The target is a bacterial flavin reductase like domain-containing protein.

Target sequence: MKEIQVKDLQLNPMTLISDGWMLITAGNEQNGFNTMTASWGHLGAIWGTNKGLPTATVYIRPQRYTKEFVDREEEFTLSFFSNDYKRQLAYLGTHSGRDEDKVAKMGLTPEFVDNTTYFKEADLVLVCRKIYKAPLVEEGFLDKKLITENYPEKDFHTMYIGEITRVLTR

Starting nanobody, numbered sequentially along its chain: ELQLVESGGGLVQAGGSLTVSCAASGRPISSFHMGWSRQAPGKERELVAVIYTDGFTYYADTVKGRFTISRDNAKNTLYLQMNSLKPEDTAMYYCAARNDFSPDSPYWGQGTQVTVSG

Structure prediction before any mutation:
């Protein structure tokens, strides 16, 4: 993969994330890593001195094994794949790394960068420095149907915002 | 809110076929990743098949080539066509829906029993 500048990205975040899915990954070779499939998130810009920092936002439910890794580490990655990898992403989204080496079972190759992990088979990788974390809270839902439709067990996602520090592409 | 009711289970001879159905109410199934899981006595529940909102289908290796998942959005119904049934397919079959990649689905049916003899 080659590194590019974030300003040179040309993509539609809504379809990239919602239809293409992504792997949220945290951890490194020394401390171990874990990954999960996600189809919710944002790419955009917020904060900064002169221009908004390029950022990615991800959402993780409290019971996901990967949350322990994202909470522990200063960085996480987002890996995006061609449709040829949909089966692997489906598996990684429905099976836990607590129970098995699911990355090896799906034949994905971990690559280590800075203090985090991504996958060689990805078409696009965003390396993110975690800069903000907050749980979604019940009083923040102005449309209460979102709670009943997405959180019947009250397992609200934690929102993580990371500054995109590196962009790797094929 | 979303309610799921399975039907169509029963006793079938090995090598036979059976279709199980999942009728949904309250919300359209087109908004969910819809799936079938099964649980045999003394075993953990295992994922069988999923049809995603974009139409992509996933099958467990143990059923690939024999089972077909499909949906009819107009009838708000999910199907699992099971062919070339084996005694190892004997289980309670559950319909499930998820709107993200949660390890636990928030919506499950009560299940329908499939028993394969011979």
């Amino acid at each position: 993969m080659k590194e590019i500048q974030v300003k040179d990205l040309q993509l539609n975040p809504m379809t990239l994330i919602s239809d293409g899915w992504m792997l949220i990954t945290a951890g490194n070779e020394q401390n171990g890593f874990n990954t999960m499939t996600a189809s919710w998130g944002h790419l955009g810009a917020i904060w900064g001195t002169n221009k908004g920092l390029p950022t990615a936002t991800v959402y993780i439910r409290p019971q996901r094994y990967t949350k322990e890794f994202v909470d522990r580490e200063e960085e996480f990655t987002l890996s995006f794949f061609s449709n040829d990898y949909k089966r692997q992403l489906a598996y990684l989204g429905t099976h836990s790394g607590r129970d098995e080496d699911k990355v090896a079972k799906m034949g994905l190759t971990p690559e280590f960068v800075d203090n985090t992990t991504y996958f060689k088979e990805a078409d696009l990788v965003l390396v993110c420095r975690k800069i903000y974390k907050a749980p979604l809270v019940e009083e923040g839902f102005l449309d209460k149907k979102l709670i009943t439709e997405n959180y019947p067990e009250k397992d609200f996602h934690t929102m993580y915002i990371g500054e995109i520090t590196r962009v790797l592409t094929r | 809110e979303l309610q799921l009711v399975e039907s169509g289970g029963g006793l079938v001879q090995a090598g036979g076929s059976l279709t199980v159905s999942c009728a949904a109410s309250g919300r359209p199934i087109s908004s969910f990743h819809m799936g079938w899981s099964r649980q045999a006595p003394g075993k953990e529940r295992e994922l069988v098949a999923v049809i995603y909102t974009d139409g992509f289908t996933y099958y467990a290796d143990t059923v690939k080539g024999r089972f077909t998942i499909s949906r009819d959005n107009a009838k708000n119904t999910l199907y699992l066509q099971m062919n070339s049934l084996k005694p190892e397919d004997t289980a309670m079959y559950y319909c499930a829906a998820r709107n993200d990649f949660s390890p636990d689905s928030p919506y499950w049916g009560q299940g329908t029993q499939v028993t394969v003899s011979g």

Every structure and effect described here is a computed prediction, with nothing measured in the laboratory.

Round 1 introduces N99L in the binder's CDR3, where Asn99 rests against target Trp40 and hydrogen bonds to target Asn150 and the backbone of Glu149. Predicted affinity rises sharply, and this variant becomes the reference, the design on which further mutations are made and judged. Leu99 lies against target Asn150 and Pro152. Binder Pro103 now reaches target His95 and Ser96, and binder Pro106 reaches target Glu153, while binder Tyr107 loses its hydrogen bond to the Glu149 backbone. Nonpolar packing and a better seated loop probably outweigh the lost hydrogen bonds.

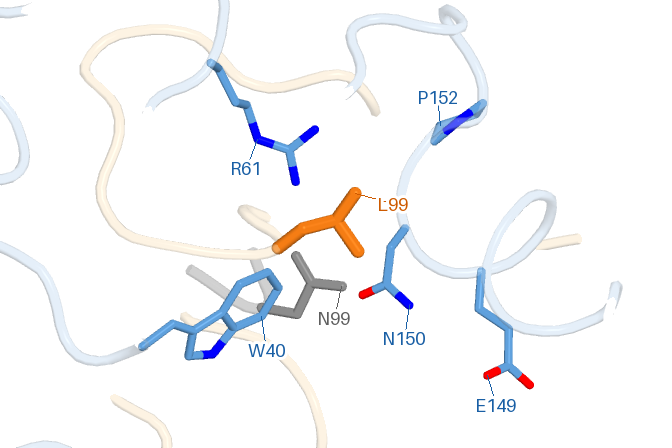
N99L is shown with the old side chain in gray, the new one in orange, and target Trp40, Arg61, Glu149, Asn150 and Pro152 in blue. Each close-up shows one of several predicted models, with close polar atoms joined by dashes; the description keeps to bonds found in a majority of the models.

Round 2 tests S105P, at a CDR3 serine with no lasting contact with the target. Predicted affinity rises, and the mutation joins N99L in the reference. Pro105 makes no stable contact either, but its neighbors change. Binder Arg98 meets target Thr94, and target Arg64 gains a salt bridge from binder Asp100 and a hydrogen bond from binder Ser102, while binder Pro106 draws away from target Pro152 and Glu153. Proline restricts the backbone, so it may act by holding the loop in a favorable shape.

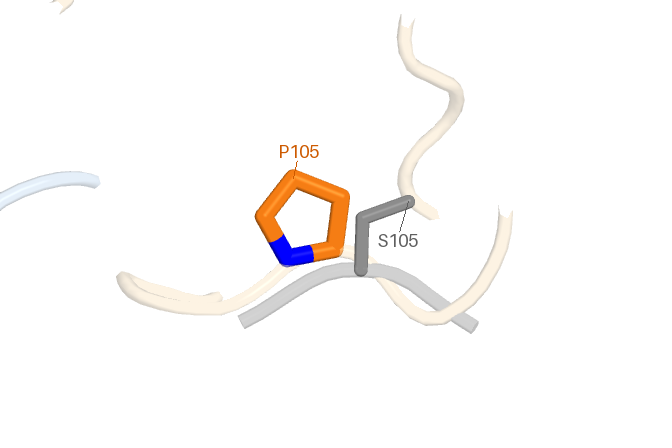
S105P is shown with no target residue near enough to be drawn.

In round 3, F101Y adds a hydroxyl to a CDR3 ring that sits among target Trp21, Thr37, Ala38, Ser39 and Gly93. The backbone of this binder residue also hydrogen bonds to target Arg64. The result is a large fall in predicted affinity. The variant cannot be placed reliably on the target, so its contacts are unknown. A plausible reading is that the pocket has neither room nor a polar partner for the hydroxyl.

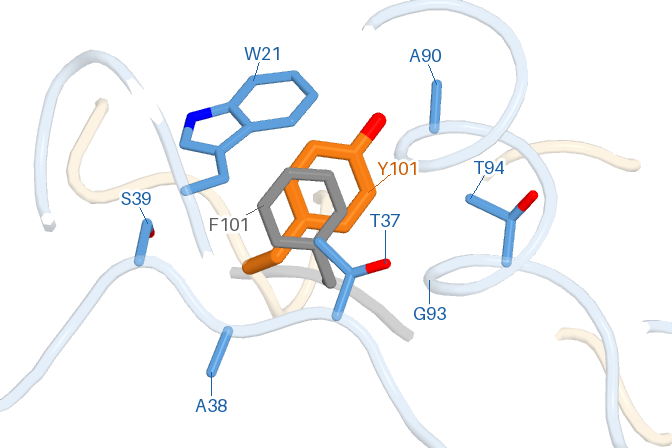
F101Y is shown among target Trp21, Thr37, Ala38, Ser39 and Gly93.

Round 4 makes D100Y next door. Binder Asp100 lies against target Trp40, forms salt bridges with Arg61 and Arg64, and hydrogen bonds to His157. Predicted affinity falls steeply, and no dependable binding arrangement emerges. Tyrosine removes the negative charge facing the target's arginines and adds a bulky ring, and either change could be responsible.

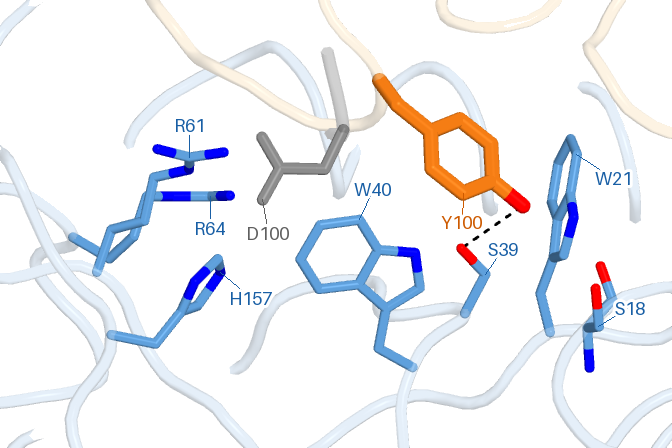
D100Y is shown with target residues including Trp40, Arg61, Arg64 and His157.

Round 5 applies R98M to the CDR3 arginine that leans on target Thr94. Predicted affinity is essentially unchanged, so the reference keeps arginine. Met98 touches the same threonine, although binder Pro103 loses contact with target Ser96. The positive charge appears dispensable here, since a neutral chain can supply similar packing.

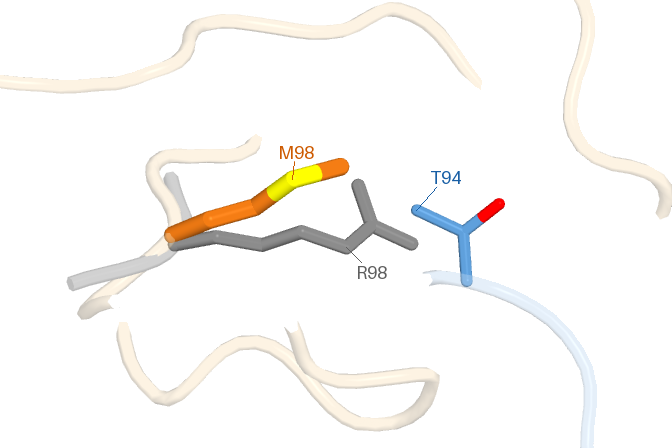
R98M is shown beside target Thr94.

Round 6 returns to binder Asp100 with D100M, replacing the partner of target Trp40, Arg61, Arg64 and His157 with a flexible, neutral side chain. Predicted affinity falls far below that of the reference, and the binder's placement is uncertain. Because both methionine and tyrosine fare badly, loss of the carboxylate is a likelier explanation than ring bulk alone.

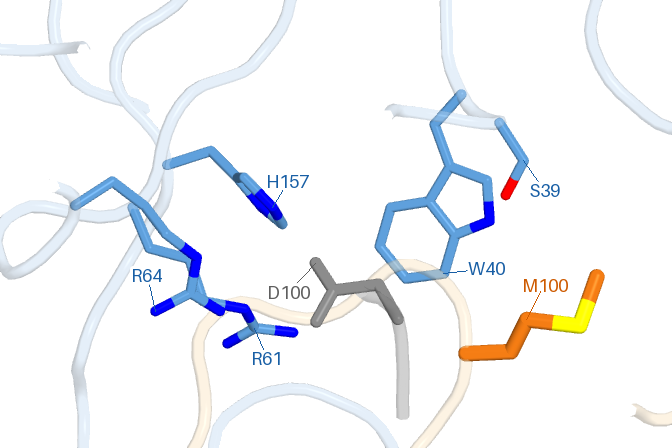
D100M is laid onto the reference's pose, near target Ser39, Trp40, Arg61, Arg64 and His157.

In round 7, P106H alters a CDR3 proline that only grazes target Pro152 and Glu153. Predicted affinity holds level, and the mutation is not kept. His106 just brushes target Arg61 and Arg64. Elsewhere, binder Tyr52 gains packing with target Thr94 and binder Asp100 with target Arg61, while binder Pro103 and Tyr107 lose target Thr94 and Pro152, respectively. The position seems peripheral, and these shifts may offset one another.

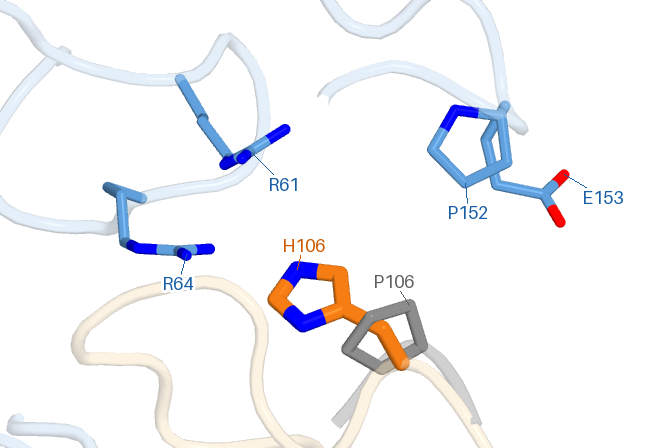
P106H is shown with target Arg61, Arg64, Pro152 and Glu153.

Round 8 tests F101E, putting a carboxylate in place of the binder ring enclosed by target Trp21, Thr37, Ala38, Ser39 and Gly93. A steep fall in predicted affinity follows, with no trustworthy model of the complex. Although target arginines are nearby, glutamate probably cannot replace the ring's packing, and burying a charge in an uncharged pocket is generally costly.

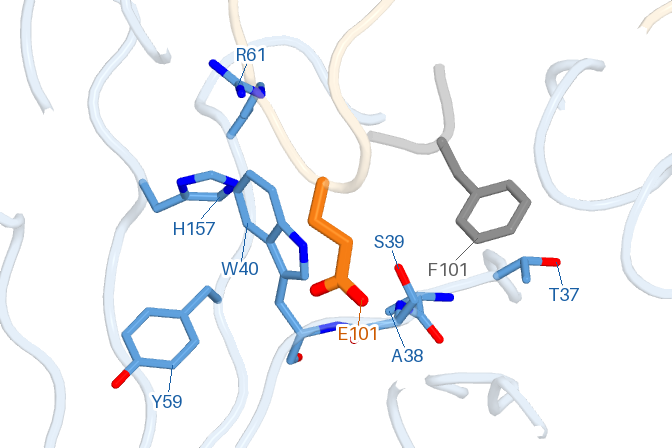
F101E is laid onto the reference's pose, with target residues including Thr37, Ala38, Ser39, Trp40 and Arg61.

Round 9 introduces S102E in CDR3. In the reference, Ser102 hydrogen bonds to target Arg64, and its backbone pairs with that of target Gly93. Predicted affinity stays about the same, and serine is retained. Glu102 preserves the backbone bond and forms a salt bridge with target Arg61, but it also comes close to the negatively charged target Asp155. The attraction and repulsion may roughly cancel.

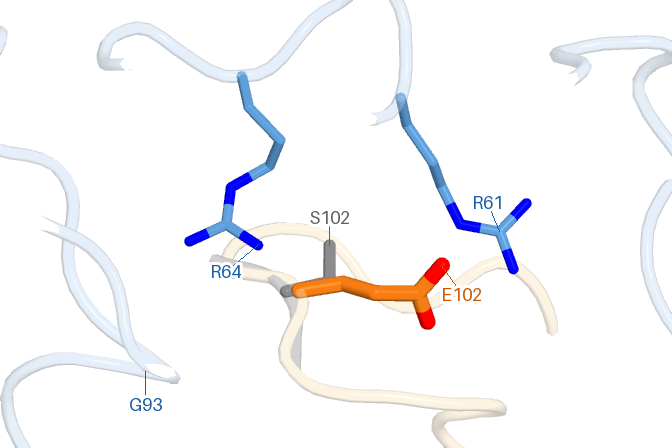
S102E is shown with target Arg61, Arg64 and Gly93.

Round 10 moves to CDR2 with Y58V, where the tyrosine lies across Arg87, Ala90 and Tyr91 of a target helix. Predicted affinity falls. Val58 scarcely reaches Ala90, and target Arg87 loses its hydrogen bond to the backbone of binder Tyr59 and its salt bridge with binder Asp61. An unfavorable approach of binder Lys64 to Arg87 also disappears, evidently without compensating. Valine is probably too short to hold this part of the nanobody against the helix.

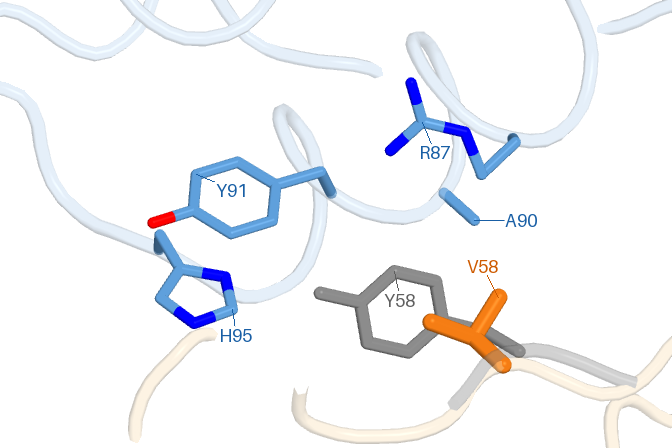
Y58V is shown with target Arg87, Ala90, Tyr91 and His95.

In round 11, R27H changes the CDR1 arginine that lies along target Glu149 and hydrogen bonds to its backbone. Predicted affinity falls by a wide margin. His27 still touches Glu149 but lacks the hydrogen bond, although binder Tyr107 now bonds to that backbone. In CDR3, Leu99 loses target Pro152, and Asp100 and Ser102 lose their links to target Arg64. Arginine's reach and positive charge may secure this edge of the interface and thereby help position CDR3.

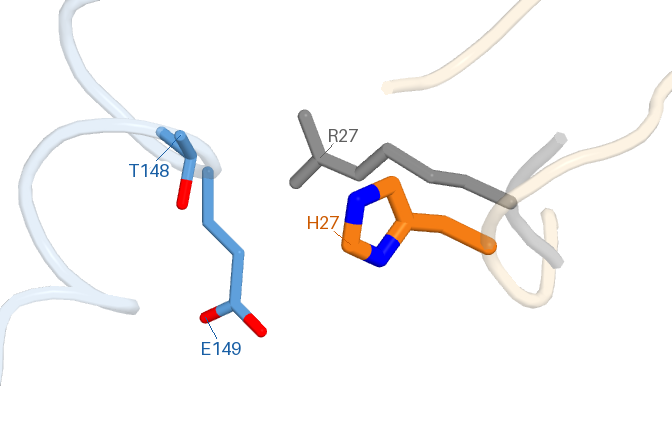
R27H is shown beside target Thr148 and Glu149.

Round 12 makes Y52K in CDR2, where the tyrosine ring contacts target Trp21 and Ala90. Predicted affinity falls heavily, and the variant has no well-defined position on the target. Lysine likely suits this nonpolar patch poorly, since it lacks a flat packing surface and carries a charge that neither target residue can neutralize.

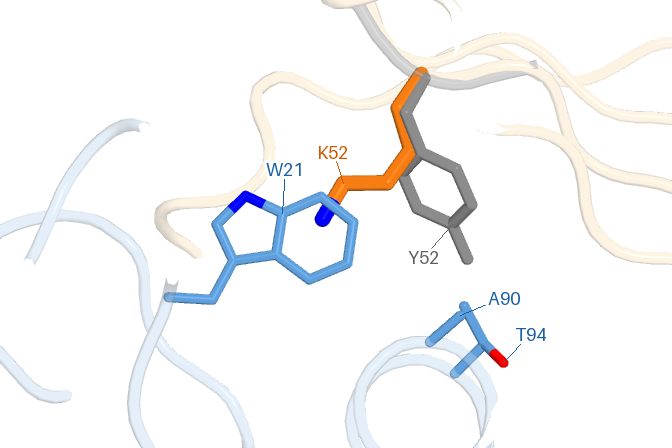
Y52K is laid onto the reference's pose, next to target Trp21, Ala90 and Thr94.

Round 13 tries R27Y, offering a larger ring than histidine at the binder position that packs against and hydrogen bonds to target Glu149. The fall in predicted affinity is large. Tyr27 keeps the packing without the backbone bond, and binder Leu99 trades its contact with target Pro152 for one with Glu149. Both replacements at position 27 thus lose the same bond and disturb Leu99, suggesting that touching Glu149 is not enough without arginine's hydrogen bonding or charge.

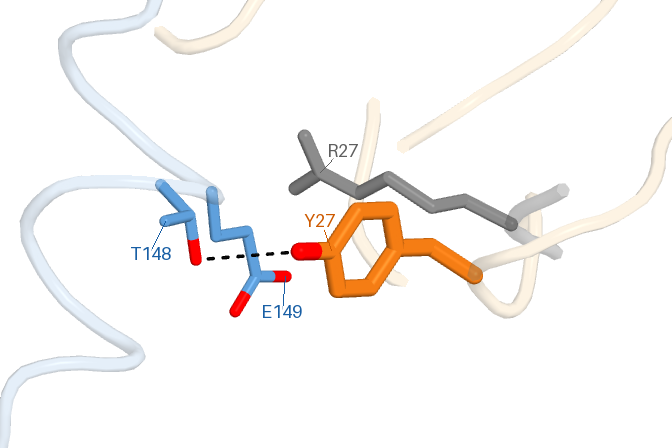
R27Y is shown beside target Thr148 and Glu149.

Round 14 applies S102Y to the binder serine that hydrogen bonds to target Arg64 and, through its backbone, to Gly93. Predicted affinity falls sharply. Tyr102 retains the backbone bond but only rests against Arg64. Binder Asp100 also loses its salt bridge with that arginine, and binder Leu99 loses target Pro152. Since the flexible glutamate is tolerated here, the likely problem is a broad, rigid ring upsetting the polar network around Arg64.

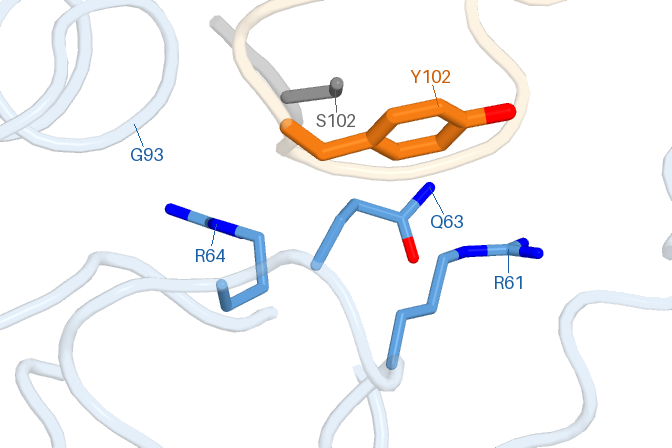
S102Y is shown with target Arg61, Gln63, Arg64 and Gly93.

In round 15, R98W substitutes a large aromatic group for the binder arginine next to target Thr94. There is no appreciable change in predicted affinity, and the reference stands. Trp98 makes only glancing contact with Thr94, and binder Tyr107 loses target Pro152. The position appears to accommodate bulk without profiting from it.

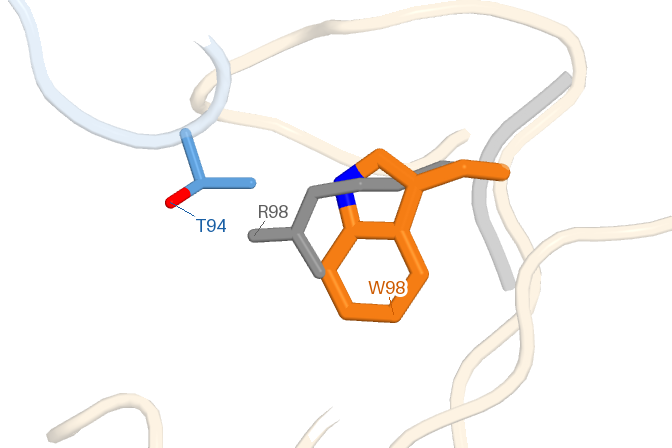
R98W is shown beside target Thr94.

Round 16 tests Y52F, removing the hydroxyl from the CDR2 ring that contacts target Trp21 and Ala90. Predicted affinity rises, and the variant becomes the reference. Phe52 keeps those contacts and adds target Thr94, which binder Pro103 no longer touches. Together with the lysine result, this suggests that the patch prefers a wholly nonpolar ring, perhaps because a hydroxyl must give up water there for little return.

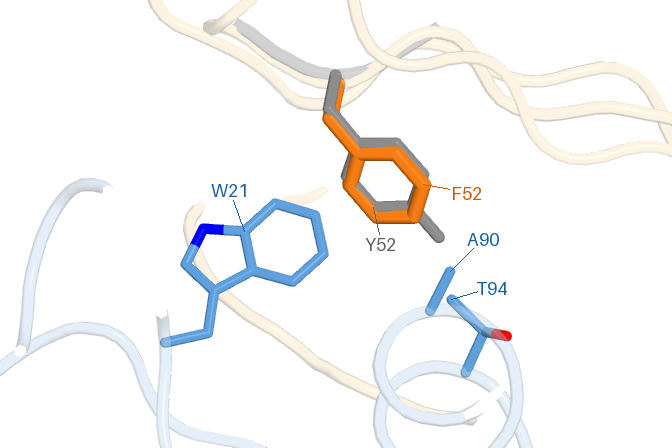
Y52F is shown with target Trp21, Ala90 and Thr94.

Round 17 introduces R98Y into this reference, where binder Arg98 still rests on target Thr94. Predicted affinity remains much as it was, and the mutation is not carried forward. Tyr98 contacts Thr94, while binder Phe52 loses its contact with that residue. As with methionine and tryptophan, side-chain identity at position 98 seems to matter little.

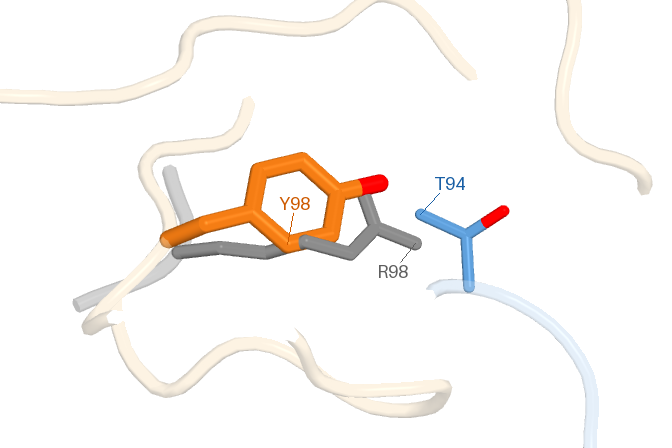
R98Y is shown beside target Thr94.

The best design overall combines Y52F, N99L and S105P. Its predicted affinity is far above that of the starting nanobody, and its interface is modelled with confidence.

Final sequence: ELQLVESGGGLVQAGGSLTVSCAASGRPISSFHMGWSRQAPGKERELVAVIFTDGFTYYADTVKGRFTISRDNAKNTLYLQMNSLKPEDTAMYYCAARLDFSPDPPYWGQGTQVTVSG

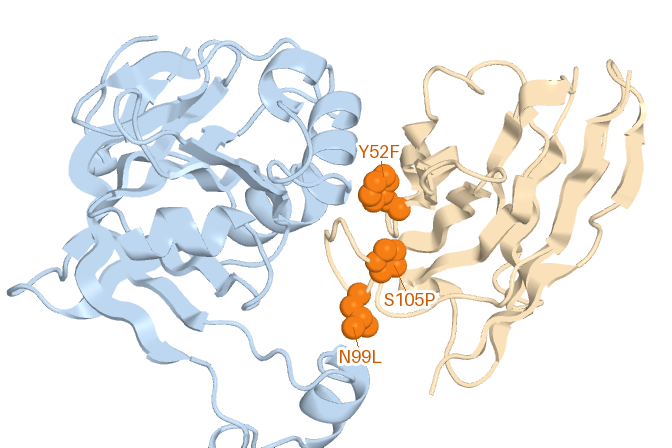
The final complex is shown with the target in pale blue, the binder in pale orange, and the side chains that differ from the start as orange spheres.

For this target, the predictions favor a binder centered on CDR3, with Asp100 facing target Arg61, Arg64 and His157, and Phe101 filling the pocket beside target Trp21. They also favor nonpolar Leu99 against target Asn150 and Pro152, and proline at position 105, probably for loop shape. Outside CDR3, the preferred side chains are arginine at position 27 to reach the backbone of target Glu149, phenylalanine at 52 for the patch formed by target Trp21, Ala90 and Thr94, and the broad ring of Tyr58 along the target helix. Binder positions 98 and 106 accept the replacements tried without benefit, as does position 102 with glutamate. The changes to avoid, because predicted affinity falls, are removing the carboxylate at 100, adding a hydroxyl or charge at 101, placing lysine at 52, shortening 58, and putting an aromatic ring at 27 or 102.